# Designing a minibinder for a phosphocarrier protein

The target is a phosphocarrier protein from Salipaludibacillus.

Target sequence: MKVQKVIQVKDPFSVPAILSFVHLCSQYASDVYMYKGTIAYNPKCVLGAVQVMILLKESDEVTLIAEGSDAEEALGHIEEFFLSSCSPPVLKES

Starting binder: SDVREELARRVGELKVKVDAAKSRRERIRLYVRFIRSAIRRIKRLSSGVTVTFEVDEKNRTATLTARGVNPERDKPVVLIIMVIRVLIHDMLQ

A model of the two together, with the target as the first chain:
């Protein structure tokens, strides 16, 4: 089973968020790929997650693809992670 | 943005070497080499920032201290420091 979602990045990453993200992705049997442009990164590896996270700026989009028996569950939880962890406004909003 | 692209490239190079490492000791040495190089880059980017890094390979401990960082002025330095802290965590696993 192959599932795809596009996520818009809102906030810069933090060290705890990166590590939690790798841990989350690692819990699923499905292969997971993060695309920035045409290059795929493996978020189950800390160094792979760091590579893609370095490149992401506010308002950038990343494409997530999951492939395997639990792919739908994996991407659902990953999307939820981005929505909760990347919530914008510790800083000022008008 | 050229700082981000260069840093991501160097992390990719580290990943290739770490994936090929045949021992935990070799893996740790690869991380340490990268971290010390990244610290040299911080010092070139901002003369007002003091960074110290201590690692005890035998006791598997590491400490990074950074002082004088201005988050608004030193955005590339903040990024590099975040990367170093993640690498320290990964190195010690």
């Amino acid at each position: 089973m192959k599932v795809q979602k596009v996520i818009q990045v809102k906030d810069p990453f933090s060290v705890p968020a990166i590590l939690s993200f790798v841990h989350l992705c690692s819990q699923y049997a499905s292969d997971v790929y993060m695309y920035k442009g045409t290059i795929a990164y493996n978020p189950k590896c800390v160094l792979g997650a760091v590579q893609v996270m370095i490149l992401l700026k506010e308002s950038d989009e990343v494409t997530l693809i999951a492939e395997g028996s639990d792919a739908e569950e994996a991407l659902g939880h990953i999307e939820e992670f981005f929505l909760s962890s990347c919530s914008p406004p510790v800083l000022k909003e008008s | 943005s050229d700082v981000r692209e260069e840093l991501a490239r160097r992390v990719g190079e580290l990943k290739v070497k770490v994936d090929a490492a045949k021992s935990r000791r070799e893996r740790i040495r690869l991380y340490v080499r990268f971290i010390r190089s990244a610290i040299r880059r911080i010092k070139r980017l901002s003369s007002g920032v003091t960074v110290t890094f201590e690692v005890d390979e035998k006791n598997r401990t590491a400490t990074l201290t950074a002082r004088g960082v201005n988050p608004e002025r030193d955005k590339p330095v903040v990024l590099i420091i975040m990367v170093i802290r993640v690498l320290i965590h990964d190195m010690l696993q």

All structures and binding effects here, however believable, are computed rather than measured.

## Variant 1

With the starting binder as the reference, what follows from changing its arginine 4 to threonine, glutamate 5 to valine and lysine 15 to glutamate?

Result: Predicted binding is greatly reduced, and no reliable pose emerges. In the reference, Arg4 lies against target Lys57 despite their like charges, Glu5 grazes target Leu55, and Lys15 rests on target Cys45, Leu47 and Gly48. Shorter side chains may give up useful packing.

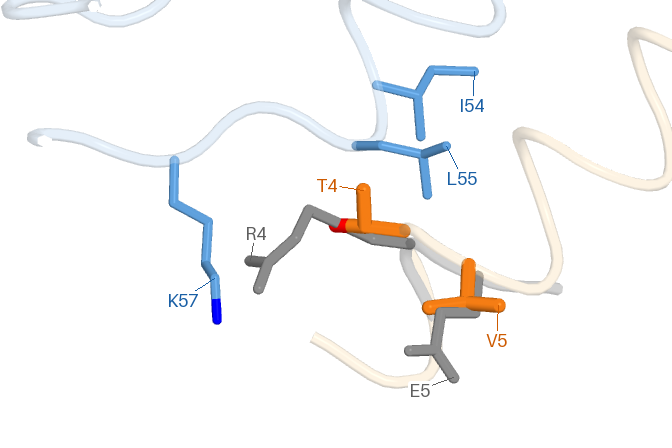
Binder arginine 4 to threonine and glutamate 5 to valine, overlaid on the reference pose (old side chains gray, new orange), with target Ile54, Leu55 and Lys57 in blue. Throughout, dashed lines are the polar contacts of just the one model drawn; some don't hold up in repeat predictions, and the text doesn't count them.

## Variant 2

How does the binder fare with valine 83 to threonine, valine 86 to leucine and leucine 87 to valine?

Result: Predicted affinity increases, and this variant becomes the reference. Leu86 keeps target Val15, Ile18 and Val50 and also reaches Leu19, plausibly filling this hydrophobic patch better. Thr83 keeps target Ile54 but releases Val50, while position 87 remains peripheral. The gain comes even though binder Ala8 loses a backbone hydrogen bond to target Gln51.

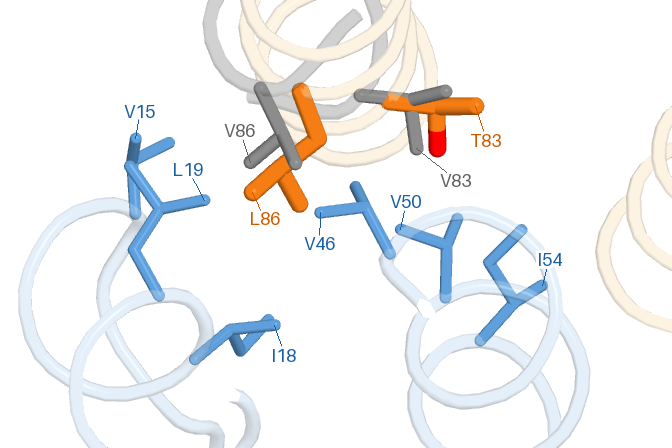
Binder valine 86 to leucine and valine 83 to threonine, near target Val15, Ile18, Leu19, Val50 and Ile54.

## Variant 3

What comes of lysine 15 to tyrosine, tyrosine 31 to aspartate and leucine 79 to glutamate?

Result: The variant scores below the reference. Tyr15 adds target Gly48 to its contacts with Cys45 and Leu47, but binder Ala8 and Thr83 come away from target Ile54. Positions 31 and 79 hardly meet the target, so their new charges may act by unsettling the binder's own helices.

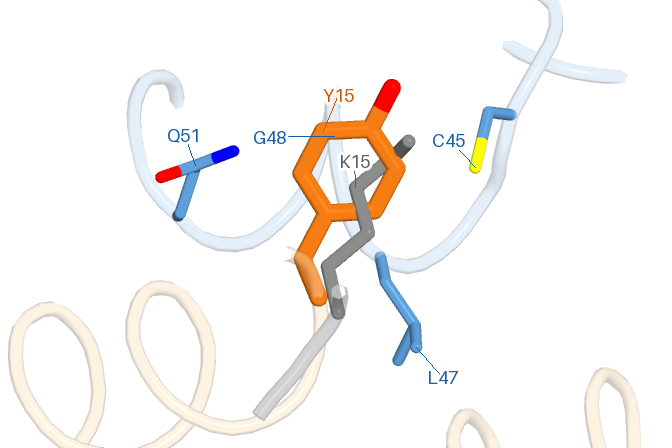
Binder lysine 15 to tyrosine, near target Cys45, Leu47 and Gly48.

## Variant 4

What is the effect of methionine 82 to lysine, threonine 83 to valine and leucine 86 to isoleucine?

Result: The model finds binding far less likely and cannot place the binder with confidence. Met82 covers target Ser14 and Val15 in the reference, beside Leu86. Adding charge and changing the branching here could both disturb the hydrophobic fit.

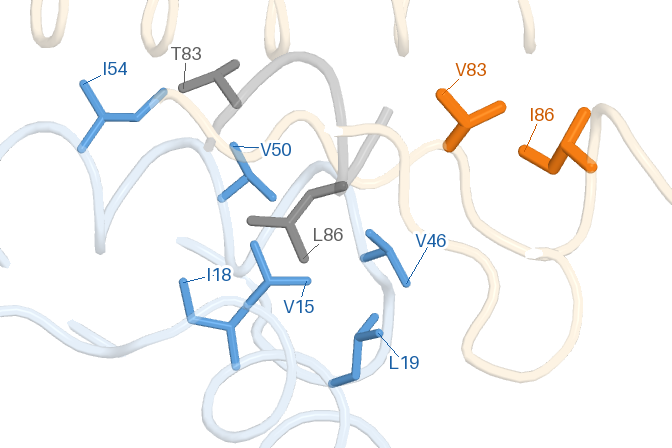
Binder leucine 86 to isoleucine and threonine 83 to valine, overlaid on the reference pose near target Val15, Val50 and Ile54.

## Variant 5

Where do lysine 15 to aspartate, lysine 43 to arginine and proline 76 to leucine leave the design?

Result: Predicted binding is improved, making this the new reference. Asp15 keeps target Leu47 but leaves Cys45, and positions 43 and 76 have no lasting target contact. Elsewhere, binder Met82 and Leu86 both gain target Met53. Removing a proline might let the third helix settle better, though no substitution is tested alone.

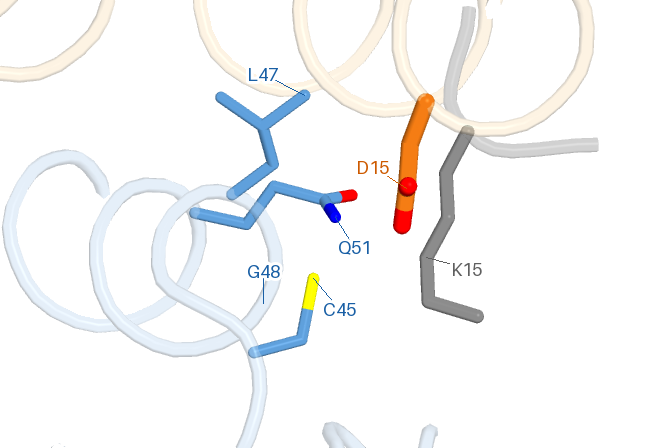
Binder lysine 15 to aspartate, near target Cys45, Leu47 and Gly48.

## Variant 6

What happens with valine 11 to isoleucine, threonine 83 to valine and aspartate 90 to glutamate?

Result: Predicted affinity decreases sharply. Ile11 and Glu90 keep their predecessors' partners, and Val83 adds target Val50. However, binder Met82 and Leu86 lose target Met53, and binder Ala8 loses target Ile54. Extra bulk may prop the surfaces apart.

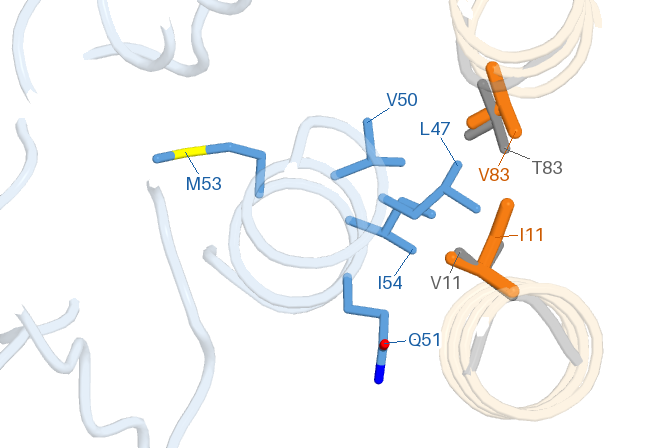
Binder valine 11 to isoleucine and threonine 83 to valine, near target Leu47, Val50, Met53 and Ile54.

## Variant 7

How do leucine 7 to phenylalanine, valine 11 to lysine and aspartate 90 to histidine affect the binder?

Result: They are predicted to impair binding severely, leaving no dependable pose. Reference Val11 nestles among target Leu47, Val50 and Gln51, where lysine would probably bury a charge. The new rings might also crowd target Ile54, beside position 7, and Val46 and Leu47, beside position 90.

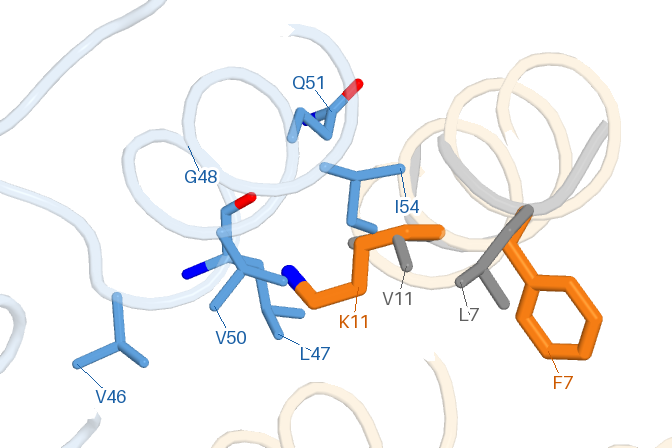
Binder valine 11 to lysine and leucine 7 to phenylalanine, overlaid on the reference pose near target Leu47, Val50 and Ile54.

## Variant 8

What do aspartate 15 to glycine, threonine 83 to valine and leucine 86 to isoleucine bring?

Result: The variant scores far below the reference. Ile86 misses target Leu19 and Met53, suggesting that leucine's shape matters as well as its hydrophobicity. Gly15 only brushes target Leu47 and may loosen the first helix. Val83 gains target Val50, evidently without compensating.

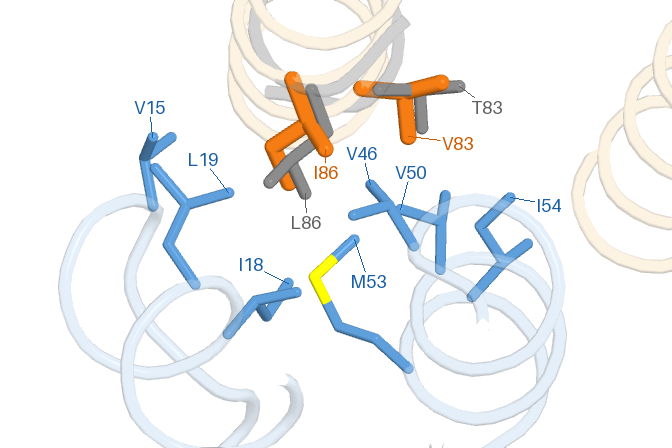
Binder leucine 86 to isoleucine and threonine 83 to valine, near target Leu19, Val50, Met53 and Ile54.

## Variant 9

What results from glycine 12 to tyrosine, aspartate 15 to tyrosine and threonine 83 to valine?

Result: Predicted binding is reduced. Yet Tyr12 settles on target Gln51, Tyr15 adds target Cys45, and Val83 adds target Val50. The contacts do not explain the decline.

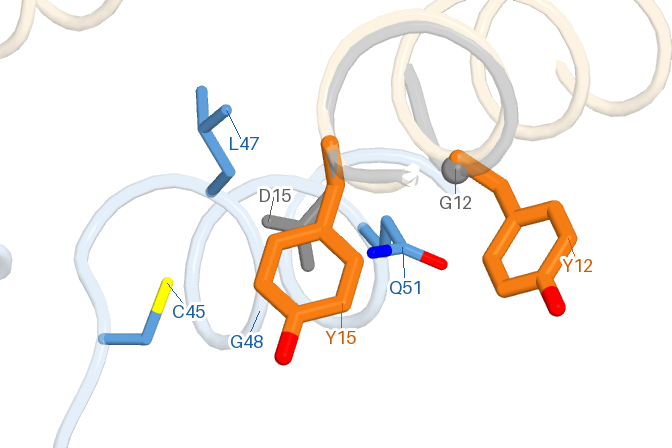
Binder aspartate 15 to tyrosine and glycine 12 to tyrosine, near target Cys45, Leu47 and Gln51.

## Variant 10

How does the design respond to arginine 4 to glutamate, leucine 7 to lysine and aspartate 15 to glutamate?

Result: Predicted affinity decreases steeply, and the pose is uncertain. Reference Arg4 hydrogen-bonds to the backbone of target Ile54, while Leu7 covers its side chain. Glutamate cannot donate that bond, and lysine is probably a poor hydrophobic partner. What Glu15 does near target Leu47 is unclear.

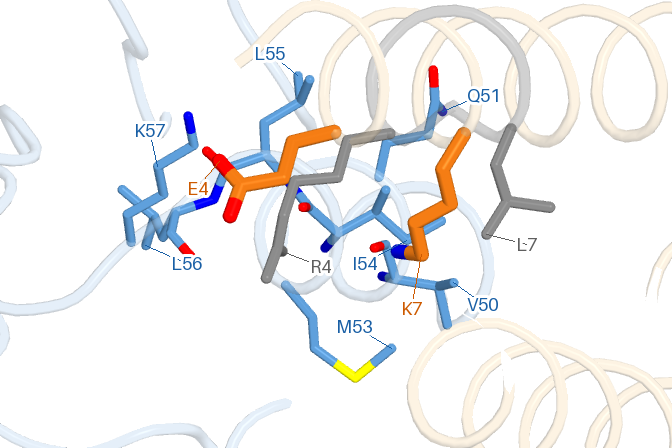
Binder arginine 4 to glutamate and leucine 7 to lysine, overlaid on the reference pose near target Ile54 and Lys57.

## Variant 11

What follows from glutamate 72 to valine, leucine 79 to methionine and leucine 86 to tyrosine?

Result: By the model, the variant is much less likely to bind. Tyr86 hydrogen-bonds to the backbone of target Val15 and reaches Val46, but loses Met53. Binder Met82 and Val11 also shed contacts, so the ring may be too large. Met79 keeps target Ile54, and loop position 72 stays off the interface.

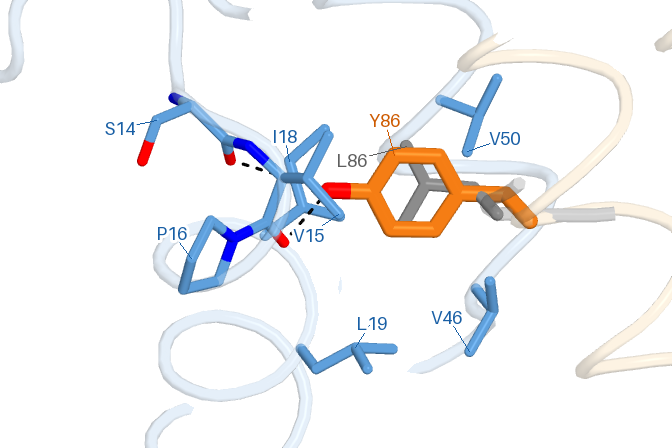
Binder leucine 86 to tyrosine, near target Val15, Leu19, Val46 and Val50.

## Variant 12

What about arginine 4 to glycine, arginine 85 to tyrosine and leucine 86 to isoleucine?

Result: Predicted binding is strongly reduced, with no trustworthy pose. Glycine removes the side chain that bonds to target Ile54, and isoleucine may again fit the patch around target Leu19 poorly. Reference Arg85 only skims target Val15, so its role is hard to judge.

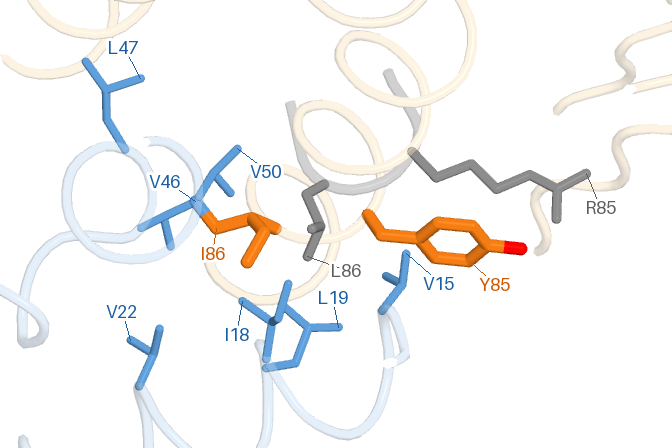
Binder leucine 86 to isoleucine and arginine 85 to tyrosine, overlaid on the reference pose near target Val15, Ile18 and Leu19.

## Variant 13

What is the outcome of serine 1 to threonine, glutamate 72 to glutamine and leucine 86 to proline?

Result: This combination is predicted to impair binding greatly. Pro86 loses target Ile18 and Met53, while binder Leu79 and Met82 also give up contacts. Proline lacks leucine's reach and probably distorts the third helix. Positions 1 and 72 lie in loops with little or no target contact.

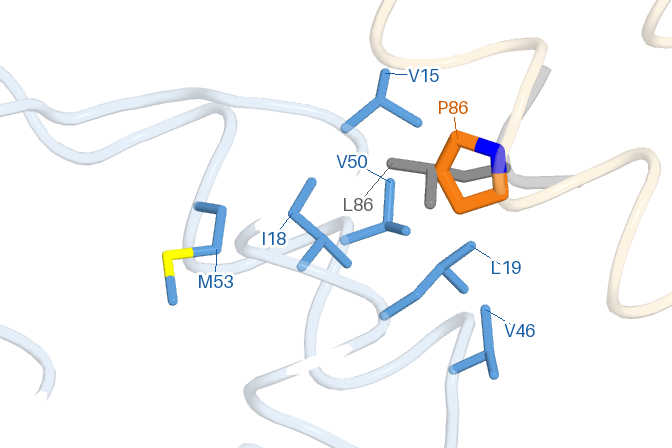
Binder leucine 86 to proline, near target Val15, Ile18, Val50 and Met53.

## Variant 14

How does the binder do with leucine 14 to valine, tyrosine 31 to tryptophan and aspartate 90 to asparagine?

Result: It scores far below the reference. Trp31 now presses on target Leu47, while Val14 loses that residue and binder Val11 leaves both it and target Val50. Asn90 loses target Val46. The large ring may displace the close packing of the smaller side chains.

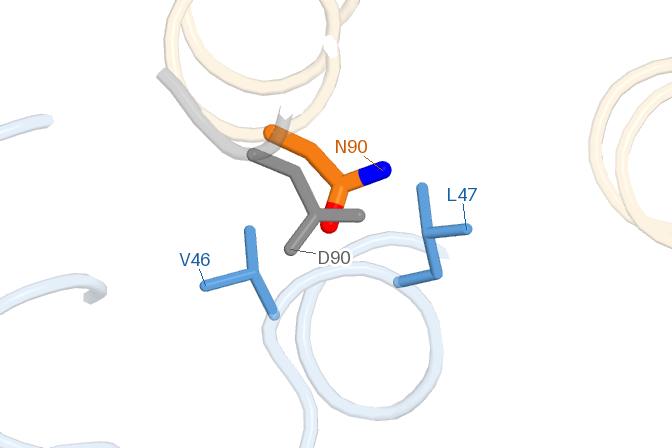
Binder aspartate 90 to asparagine, near target Val46 and Leu47.

## Variant 15

What happens with arginine 4 to tryptophan, alanine 8 to isoleucine and aspartate 15 to glutamate?

Result: Predicted affinity decreases greatly, and the model settles on no firm pose. Reference Ala8 sits against target Ile54 and Leu55, perhaps with no room for isoleucine. Tryptophan is unlikely to reproduce the hydrogen bond of Arg4, and the share due to Glu15 is unknown.

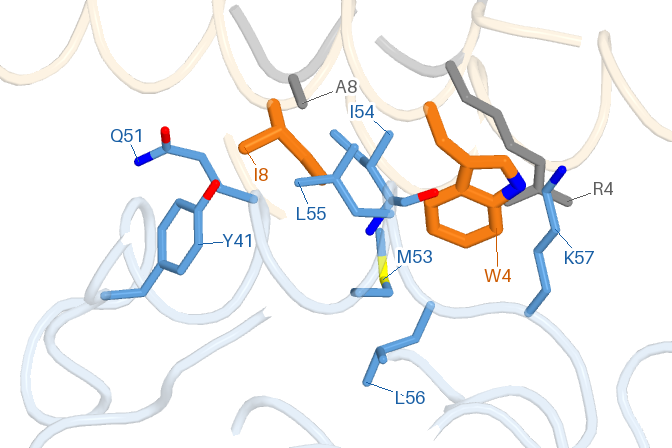
Binder arginine 4 to tryptophan and alanine 8 to isoleucine, overlaid on the reference pose near target Ile54, Leu55 and Lys57.

## Variant 16

What comes of glutamate 5 to isoleucine, alanine 8 to asparagine and tyrosine 31 to tryptophan?

Result: Binding is far less likely by the model, and the placement is unreliable. Asn8 would push a larger, polar group against target Ile54 and Leu55. Reference Glu5 and Tyr31 only graze target Leu55 and Leu47, respectively, although tryptophan could again cause crowding.

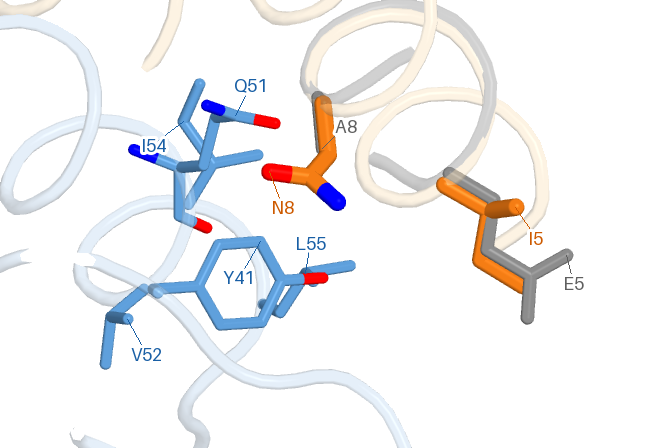
Binder alanine 8 to asparagine and glutamate 5 to isoleucine, overlaid on the reference pose near target Gln51, Ile54 and Leu55.

## Variant 17

What is the effect of arginine 4 to lysine, arginine 85 to glycine and leucine 86 to lysine?

Result: Predicted binding is severely reduced, without a credible pose. Lys86 would bring charge into the hydrophobic patch around target Ile18 and Val50. Gly85 may weaken the helix, and Lys4 may fall short of the target Ile54 backbone.

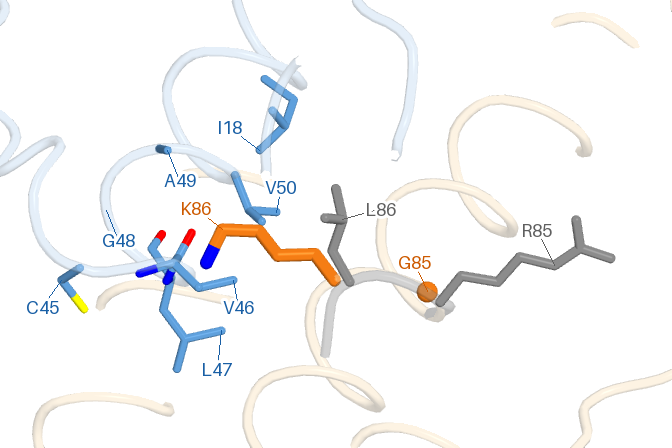
Binder leucine 86 to lysine and arginine 85 to glycine, overlaid on the reference pose near target Ile18, Val46 and Val50.

## Variant 18

How do leucine 7 to glutamate, leucine 79 to asparagine and leucine 86 to glutamate play out?

Result: The variant scores far below the reference and has no well-defined pose. In the reference, Leu7 and Leu79 flank target Ile54, while Leu86 spans the patch from target Val15 to Met53. Polar replacements would likely shed water on binding with little in return.

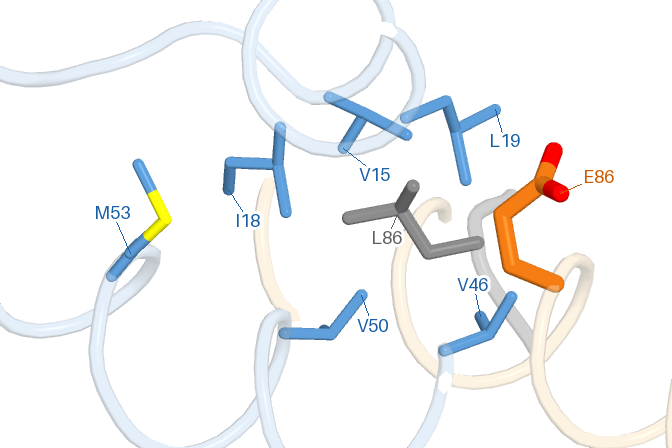
Binder leucine 86 to glutamate, overlaid on the reference pose near target Val15, Ile18, Leu19, Val50 and Met53.

## What the predictions favor

The best design is variant 5, which carries the substitutions of variant 2. It scores above the starting binder, and its interface is predicted with confidence.

Final binder: SDVREELARRVGELDVKVDAAKSRRERIRLYVRFIRSAIRRIRRLSSGVTVTFEVDEKNRTATLTARGVNPERDKLVVLIIMTIRLVIHDMLQ

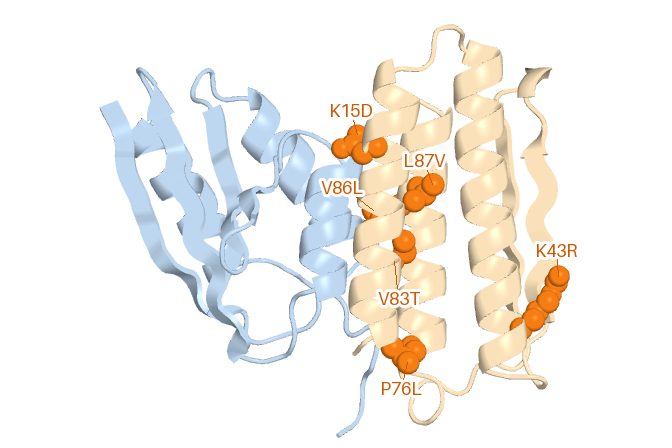
The final complex, with the target pale blue, the binder pale orange and side chains that differ from the start as orange spheres.

The predictions favor a close hydrophobic fit made by the binder's first and third helices. Because the substitutions come in groups, each preference is an inference.

On the third helix, Leu86 appears central, meeting target Val15, Ile18, Leu19, Val50 and Met53, with Met82 alongside. Leu79 and the small, polar Thr83 lie against target Ile54. His89 covers target Leu19, and Asp90 meets target Val46 and Leu47.

On the first helix, the model favors aliphatic side chains at Leu7, Val11 and Leu14, against the target's Leu47 to Ile54 stretch. Position 8 seems to need a small residue such as alanine, and Arg4 supplies a hydrogen bond to the target Ile54 backbone. Asp15 suits the edge beside target Leu47, and Leu76 may support the fit without being a steady contact in itself.

The predictions argue against charge at binder positions 7, 11, 82 and 86, extra bulk at 8, 11 and 31, and glycine or proline newly placed in these helices. At position 86, even isoleucine appears only in variants with much lower predicted affinity. Added contacts alone are a poor guide, especially when they come at the cost of packing on target Met53 and Ile54.